Scientist: The target is the molybdopterin synthase catalytic subunit from Alcanivorax.

Target sequence: MAVTGAALEPAAPTDWLRDQGLSGAVVQFNGQVRDEQGRVEALHLEHYPGMTETVLRTIVERAADKWQLNGVWVVHRIGTMAVAEDIVQVAVSASHRQDAFAACAFIMDLLKTRAPFWKKELINGHWVWVQARQSDAEAADAWL

Starting minibinder sequence: DEFRRLLRRFREIARAIGRDDREAYRLFLAELRKAIQRAESPEERVEFARQLLNALEFIYEARR

Backbone model:
Amino acid sequence: MAVTGAALEPAAPTDWLRDQGLSGAVVQFNGQVRDEQGRVEALHLEHYPGMTETVLRTIVERAADKWQLNGVWVVHRIGTMAVAEDIVQVAVSASHRQDAFAACAFIMDLLKTRAPFWKKELINGHWVWVQARQSDAEAADAWL
Amino acid sequence: DEFRRLLRRFREIARAIGRDDREAYRLFLAELRKAIQRAESPEERVEFARQLLNALEFIYEARR
Repeated sequence: MAVTGAALEPAAPTDWLRDQGLSGAVVQFNGQVRDEQGRVEALHLEHYPGMTETVLRTIVERAADKWQLNGVWVVHRIGTMAVAEDIVQVAVSASHRQDAFAACAFIMDLLKTRAPFWKKELINGHWVWVQARQSDAEAADAWL
Repeated sequence: DEFRRLLRRFREIARAIGRDDREAYRLFLAELRKAIQRAESPEERVEFARQLLNALEFIYEARR
């Protein structure tokens, strides 16, 4: 698990899982910057060093406690990202597909609601602070 | 006031974590101070504190 300012490589999670010699079902989620019907020009994220990473590690540990997982990849990008650039990668390997899907969804739902990020969107040339969504909070609470 | 309540709660939980992990305690308080200094409005200050408290509560519950 990592937080990085570098662009994310789309194949890195599956290459990493393959290099580990892990077998079974693999599920990968890629989150990308959405343009929201042309409204959003860019996304800017900053994290809380140490604290954000601690949350991410805690999420992965909780996923590993709930399911038998063969491997977990969680990488989150920070900095300024253009529309369609990758923000986050979550990849899970498990013996059974149900566990891989469930763990991937669990990690994403908790990441979106528990991992602290300072988030702005560029709209009409102005950076606007972005607030959390209620539906994300409800999804995360269902897992806990 | 809500901001003061959030700070009080954050410090309580950070101290509880700090009983077993003093480095984490120092880190979490430093991040709270940075977030407060960064806020450009009273509303951002409350939101940043709430976000950090939410994260801290999650960490604490997972360690219990």

Colleague: All structures and binding effects here are predicted by computation, not measured in a laboratory.

Scientist: With the starting design as our template, meaning the best so far, what does E47Y/Q51V do?

Colleague: It comes out behind in the prediction. Binder Y47 keeps the contact with target W129 and adds hydrogen bonds to the target backbone at K119 and V130, while binder E44 also reaches W129. But valine, though it touches target P116 and W118, cannot make Q51's hydrogen bond to the backbone of target F117. That loss may outweigh the gains, although neither substitution is isolated.

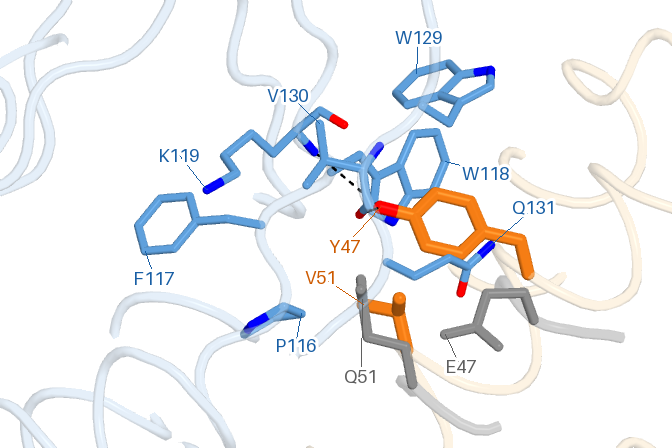
E47Y/Q51V near target P116, F117, W118 and W129, with old side chains gray, new ones orange and target residues blue. Throughout, dashed lines are the polar contacts of just the one model drawn; only those that persist from model to model count as bonds in the text.

Scientist: What about F3V, in the binder's first helix?

Colleague: It is about level by the score, so the template stays. Neither phenylalanine nor valine holds a lasting contact with the target, which probably explains the indifference.

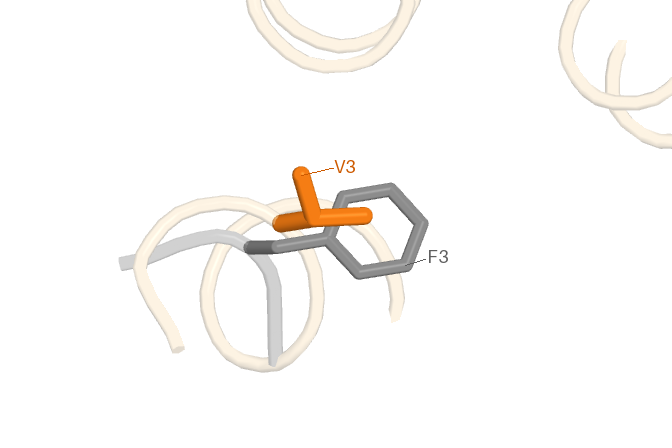
F3V, with no target residue near enough to draw.

Scientist: And F48L/F58H, in the third helix?

Colleague: That pair is far inferior by the score. In the template, binder F48 rests against target W118 and W129, and binder F58 lies among target V55, T58, I59, L110 and R114. The variant cannot be placed reliably, so its contacts are unknown. Removing one aromatic ring and making the other polar plausibly disturbs both patches.

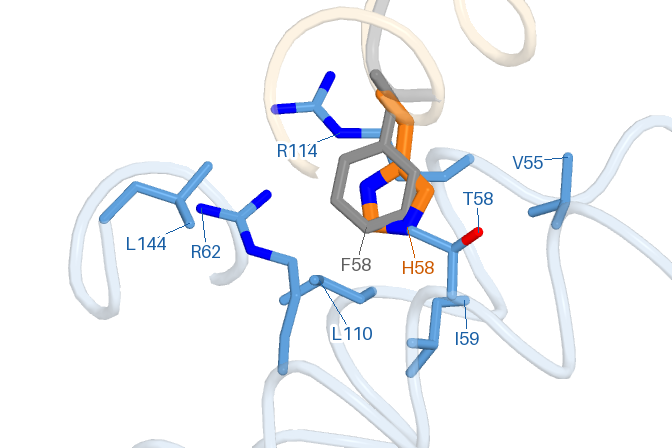
F58H among target V55, T58, I59, L110 and R114.

Scientist: How does R63K fare?

Colleague: It falls behind in the prediction. Binder R63, near the chain's end, only grazes target T54, and lysine keeps the positive charge but makes no persistent contact. So small a contact change doesn't explain the result.

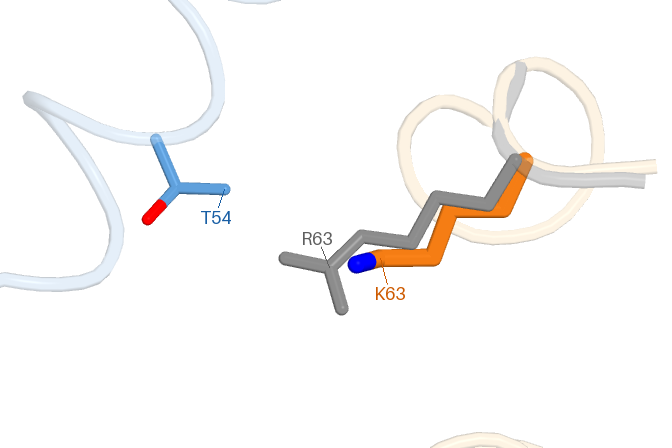
R63K beside target T54.

Scientist: What happens with A24L, in the second helix?

Colleague: The prediction is essentially unchanged, and the template keeps alanine. Binder A24 has no regular target contact, while the longer leucine just brushes target T54. Binder E31 also gains contact with target M51, but neither addition brings a clear benefit.

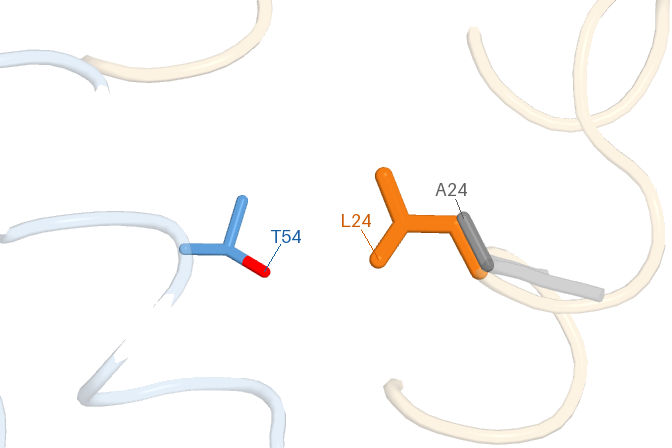
A24L beside target T54.

Scientist: What does the trial of E31V/I59S show?

Colleague: It comes out far behind in the prediction. Binder V31 keeps glutamate's contact with target Y48 and adds target M51. However, binder I59 sits against target T54 and V55, whereas serine only skims them and T58. Binder F10 also loses target M51. Losing isoleucine's hydrophobic bulk is a plausible cost, though either substitution could contribute.

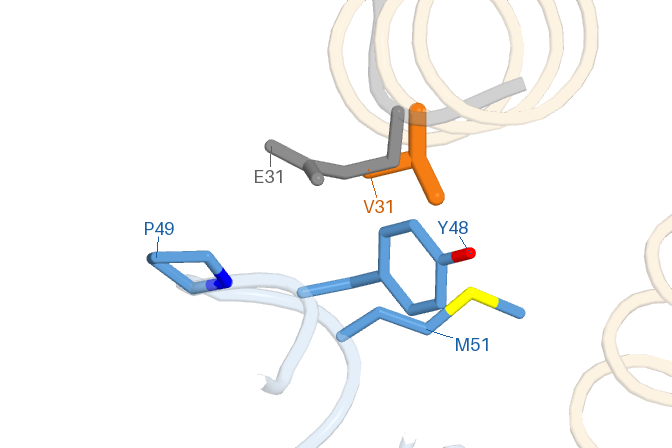
E31V near target Y48, P49 and M51.

Scientist: And E31P/L52I?

Colleague: This variant is inferior by the score. Both new side chains keep contact with target Y48 and add target M51, but binder position 52 loses target P116. So does binder Q51, while binder F10 and L56 lose M51. Proline may distort the second helix, and isoleucine's branching may alter how the third sits; the trial cannot separate them.

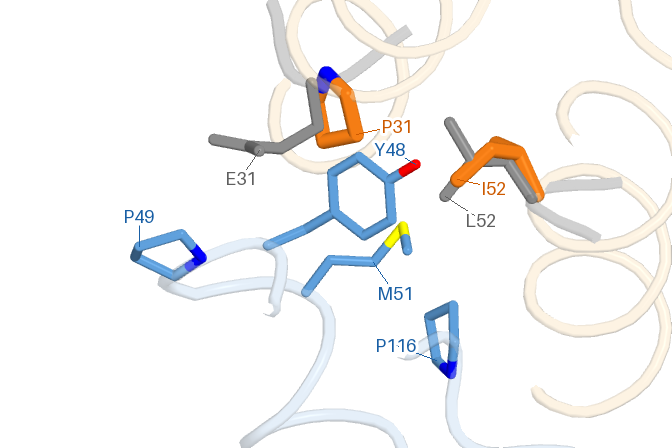
E31P/L52I near target Y48, P49, M51 and P116.

Scientist: How about F28H/A35G?

Colleague: By the score, it is far inferior. Binder H28 still meets target M51, as phenylalanine does, but is a more polar partner for methionine. Binder A35 fits against target Y48, whereas glycine hardly reaches Y48 or W118. Binder L27 loses target G50, and binder Q51 loses target P116. Poorer nonpolar packing and glycine's tendency to loosen helices could both matter.

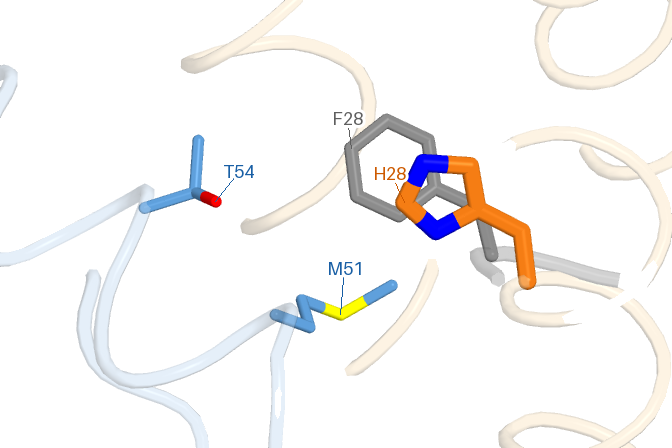
F28H near target M51 and T54.

Scientist: What does A55S do?

Colleague: It roughly ties with the template in the prediction and isn't kept. Binder A55 nestles against target P116, while serine's hydroxyl instead hydrogen-bonds to the backbone of target R114. Binder F10 loses target M51. The new bond may simply offset the lost packing.

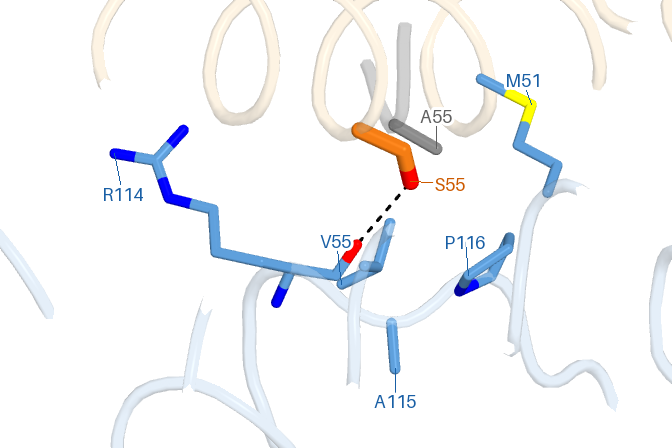
A55S near target R114, A115 and P116.

Scientist: And A35M/I59S?

Colleague: The prediction puts it far behind. Binder A35 ordinarily touches target Y48, and binder I59 covers target T54 and V55, but the variant has no dependable modelled position. Methionine might crowd the first site while serine underfills the second. Both variants with I59S fare badly, which casts suspicion on it without isolating it.

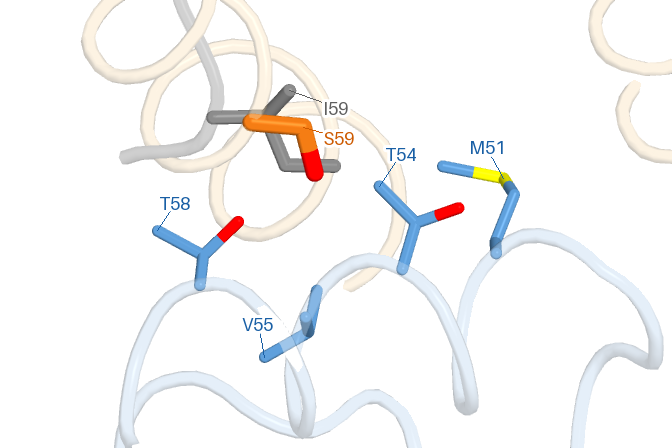
I59S near target M51, T54, V55 and T58.

Scientist: What comes of E44P?

Colleague: It is far inferior by the score. Binder E44 has no sustained target contact in the template. Proline gains one with target W129, and binder A55 reaches target M51, but binder L27, F28 and E31 lose target G50, M51 and Y48, respectively. Proline's rigid ring early in the third helix may shift the binder enough to loosen the second helix's fit.

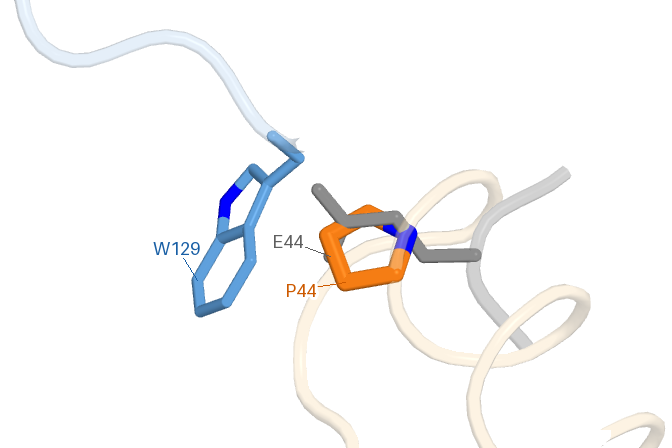
E44P beside target W129.

Scientist: How does A55V/F58S compare?

Colleague: It lands far behind in the prediction. No trustworthy arrangement of the complex emerges. Valine adds bulk where binder A55 meets target P116, and serine removes the ring that spans the target patch around V55 and L110. Either could be responsible.

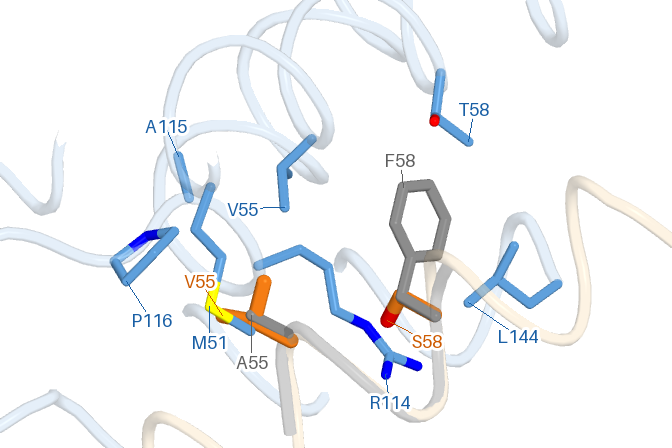
A55V/F58S laid onto the earlier design's pose, near target V55, T58, R114 and P116.

Scientist: And F58T by itself?

Colleague: That is also far inferior by the score. Binder T58 touches and hydrogen-bonds to target R114, but gives up phenylalanine's contacts with target V55, T58, I59 and L110. This trial isolates the position, and suggests that a hydrogen bond cannot replace a large nonpolar ring on this mostly hydrophobic surface. The histidine and serine variants fit that reading.

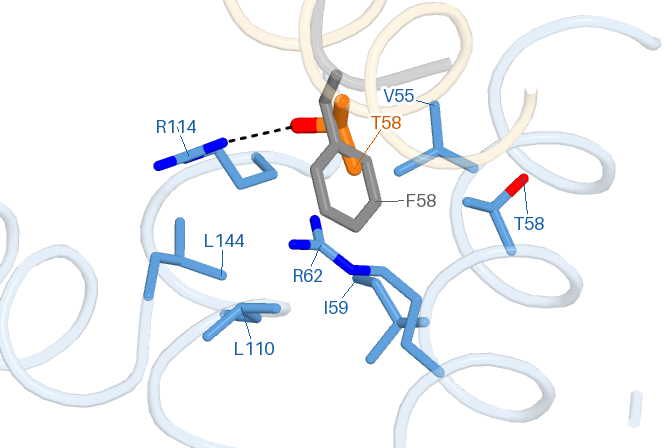
F58T among target V55, T58, I59, L110 and R114.

Scientist: What about R38H?

Colleague: It comes out ahead in the prediction and becomes the template. Binder R38 forms a salt bridge with target E46 and leans on target W118; histidine keeps only the tryptophan contact. Further along the second helix, binder F28 gains target T54, and binder E31 now touches target G50 and hydrogen-bonds to its backbone. The shorter side chain may let this helix settle more favorably, repaying the lost salt bridge.

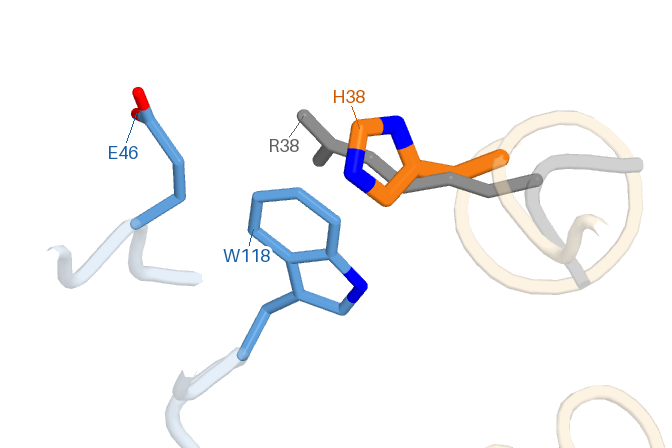
R38H near target E46 and W118.

Scientist: With H38 in place, what does E31R do?

Colleague: It falls far behind in the prediction. Binder E31 accepts hydrogen bonds from the backbone of target G50 and M51. Arginine, a donor, bonds to the backbone of target P49 instead and lies along Y48, P49 and M51. Binder H38 gains a hydrogen bond to target E46 and contact with target W129, but binder F10, F28 and E47 lose target M51, T54 and W129, respectively. In this setting, the rearrangement seems to cost more than it returns.

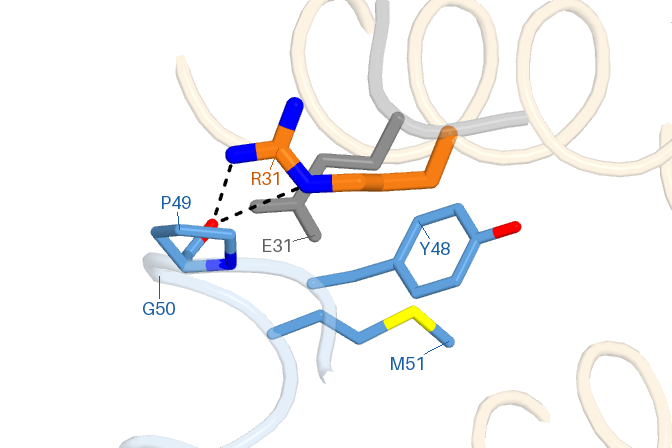
E31R near target Y48, P49, G50 and M51.

Scientist: And E31R/F48R on that same template?

Colleague: The pair is superior by the score, so both substitutions join H38 in the template. Binder R31 again trades glutamate's hydrogen bonds for one to the backbone of target P49. Where binder F48 lies against target W118 and W129, R48 keeps W118, forms a salt bridge with target E46 and hydrogen-bonds to target Y48, despite the nearby positive charge of target K120. Binder E44 and E47 gain W118 as binder H38 loses it, and binder F28 loses target T54.

Since E31R alone does badly, F48R makes the difference here, perhaps by giving target E46 a charged partner again. Whether F48R needs R31 is unknown.

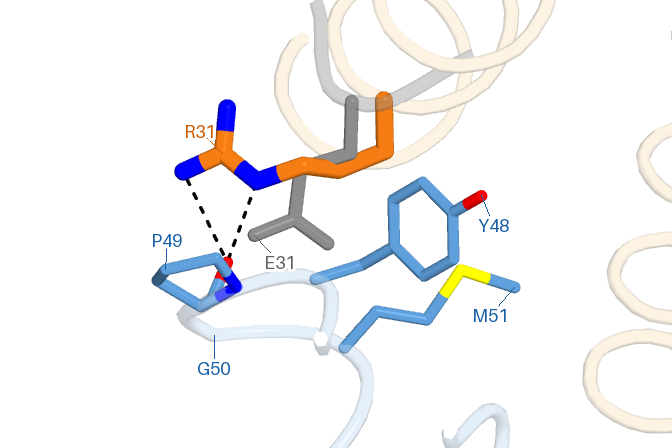
E31R in the paired variant, near target Y48, P49, G50 and M51.

Scientist: How does E47A/L52H fare?

Colleague: It is far inferior by the score. In the template, binder E47 lies against target W118 and W129, and binder L52 sits among target Y48, M51 and P116. The variant's placement is too uncertain to read contacts from. Alanine probably offers the tryptophans less surface, and histidine brings polarity into a largely nonpolar site, but their separate effects are unknown.

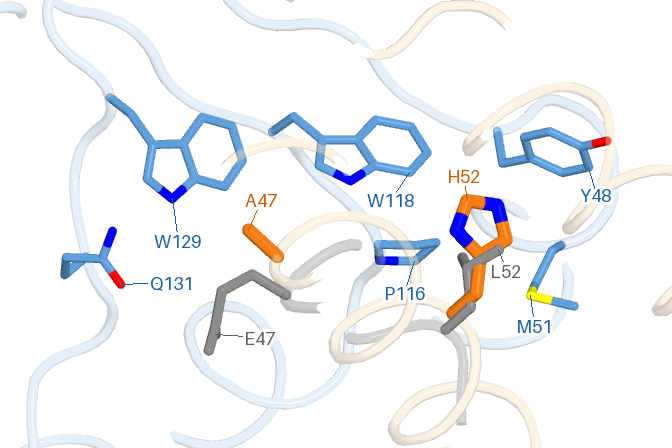
E47A/L52H near target Y48, M51, P116, W118 and W129.

Scientist: What about E44V/I59Q?

Colleague: It comes out far behind in the prediction, leaving the template as it is. There, binder E44 touches target W118 and W129, and binder I59 covers target T54 and V55; the variant yields no reliable binding geometry. Valine suits helices less well than glutamate, and glutamine makes position 59 polar. That echoes the serine variants, again with a second substitution clouding the cause.

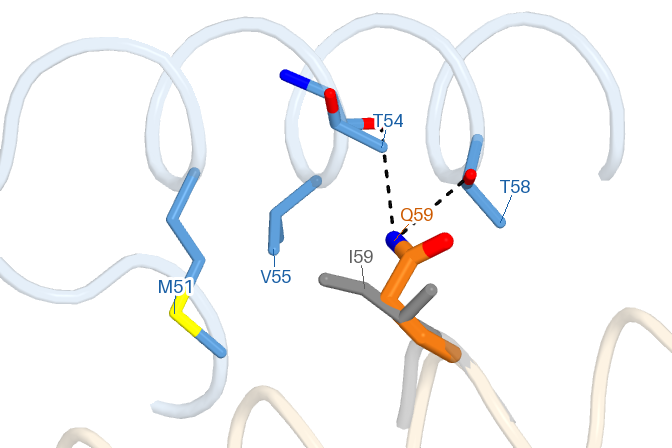
I59Q near target M51, T54, V55 and T58.

Scientist: Which design is best overall?

Colleague: The one carrying E31R/R38H/F48R. It is far superior to the starting design by the score, and its interface is predicted with confidence.

Final sequence: DEFRRLLRRFREIARAIGRDDREAYRLFLARLRKAIQHAESPEERVERARQLLNALEFIYEARR

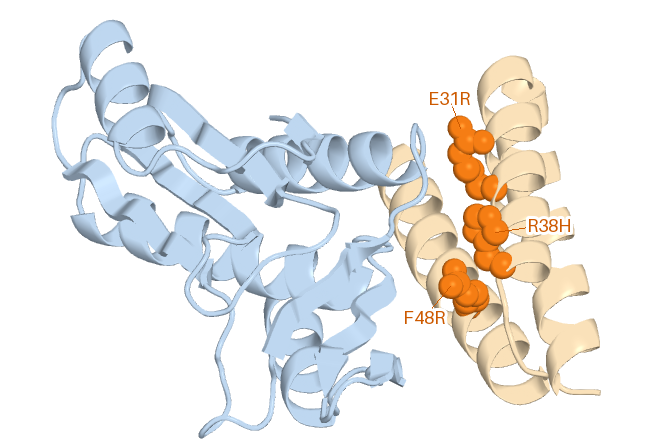
The final complex, with the target pale blue, the binder pale orange and the E31R/R38H/F48R side chains as orange spheres.

Scientist: So what does this target want from a binder?

Colleague: The predictions favor a nonpolar face carried mainly by the binder's second and third helices. The clearest case is a large hydrophobic ring at binder 58, over target V55, T58, I59, L110 and R114. Paired substitutions suggest, less firmly, keeping binder F28, L52 and I59 hydrophobic around target M51, T54 and V55. Small side chains appear to suit binder 35 and 55, with alanine at both and serine tolerated at 55.

Around that face, the favored design makes specific polar contacts. Binder Q51 bonds to the backbone of target F117, and binder N54, never varied, bonds to target R114 and the T113 backbone. Histidine is favored over arginine at binder 38. Alongside it, binder R48 pairs with target E46 and Y48, and arginine at binder 31 is favored only in R48's company. Binder E44 and E47 lie over target W118 and W129.

The predictions argue against small or polar residues at the hydrophobic positions, against proline or glycine in the contacting helices, and against gaining a hydrogen bond at the price of broad nonpolar packing.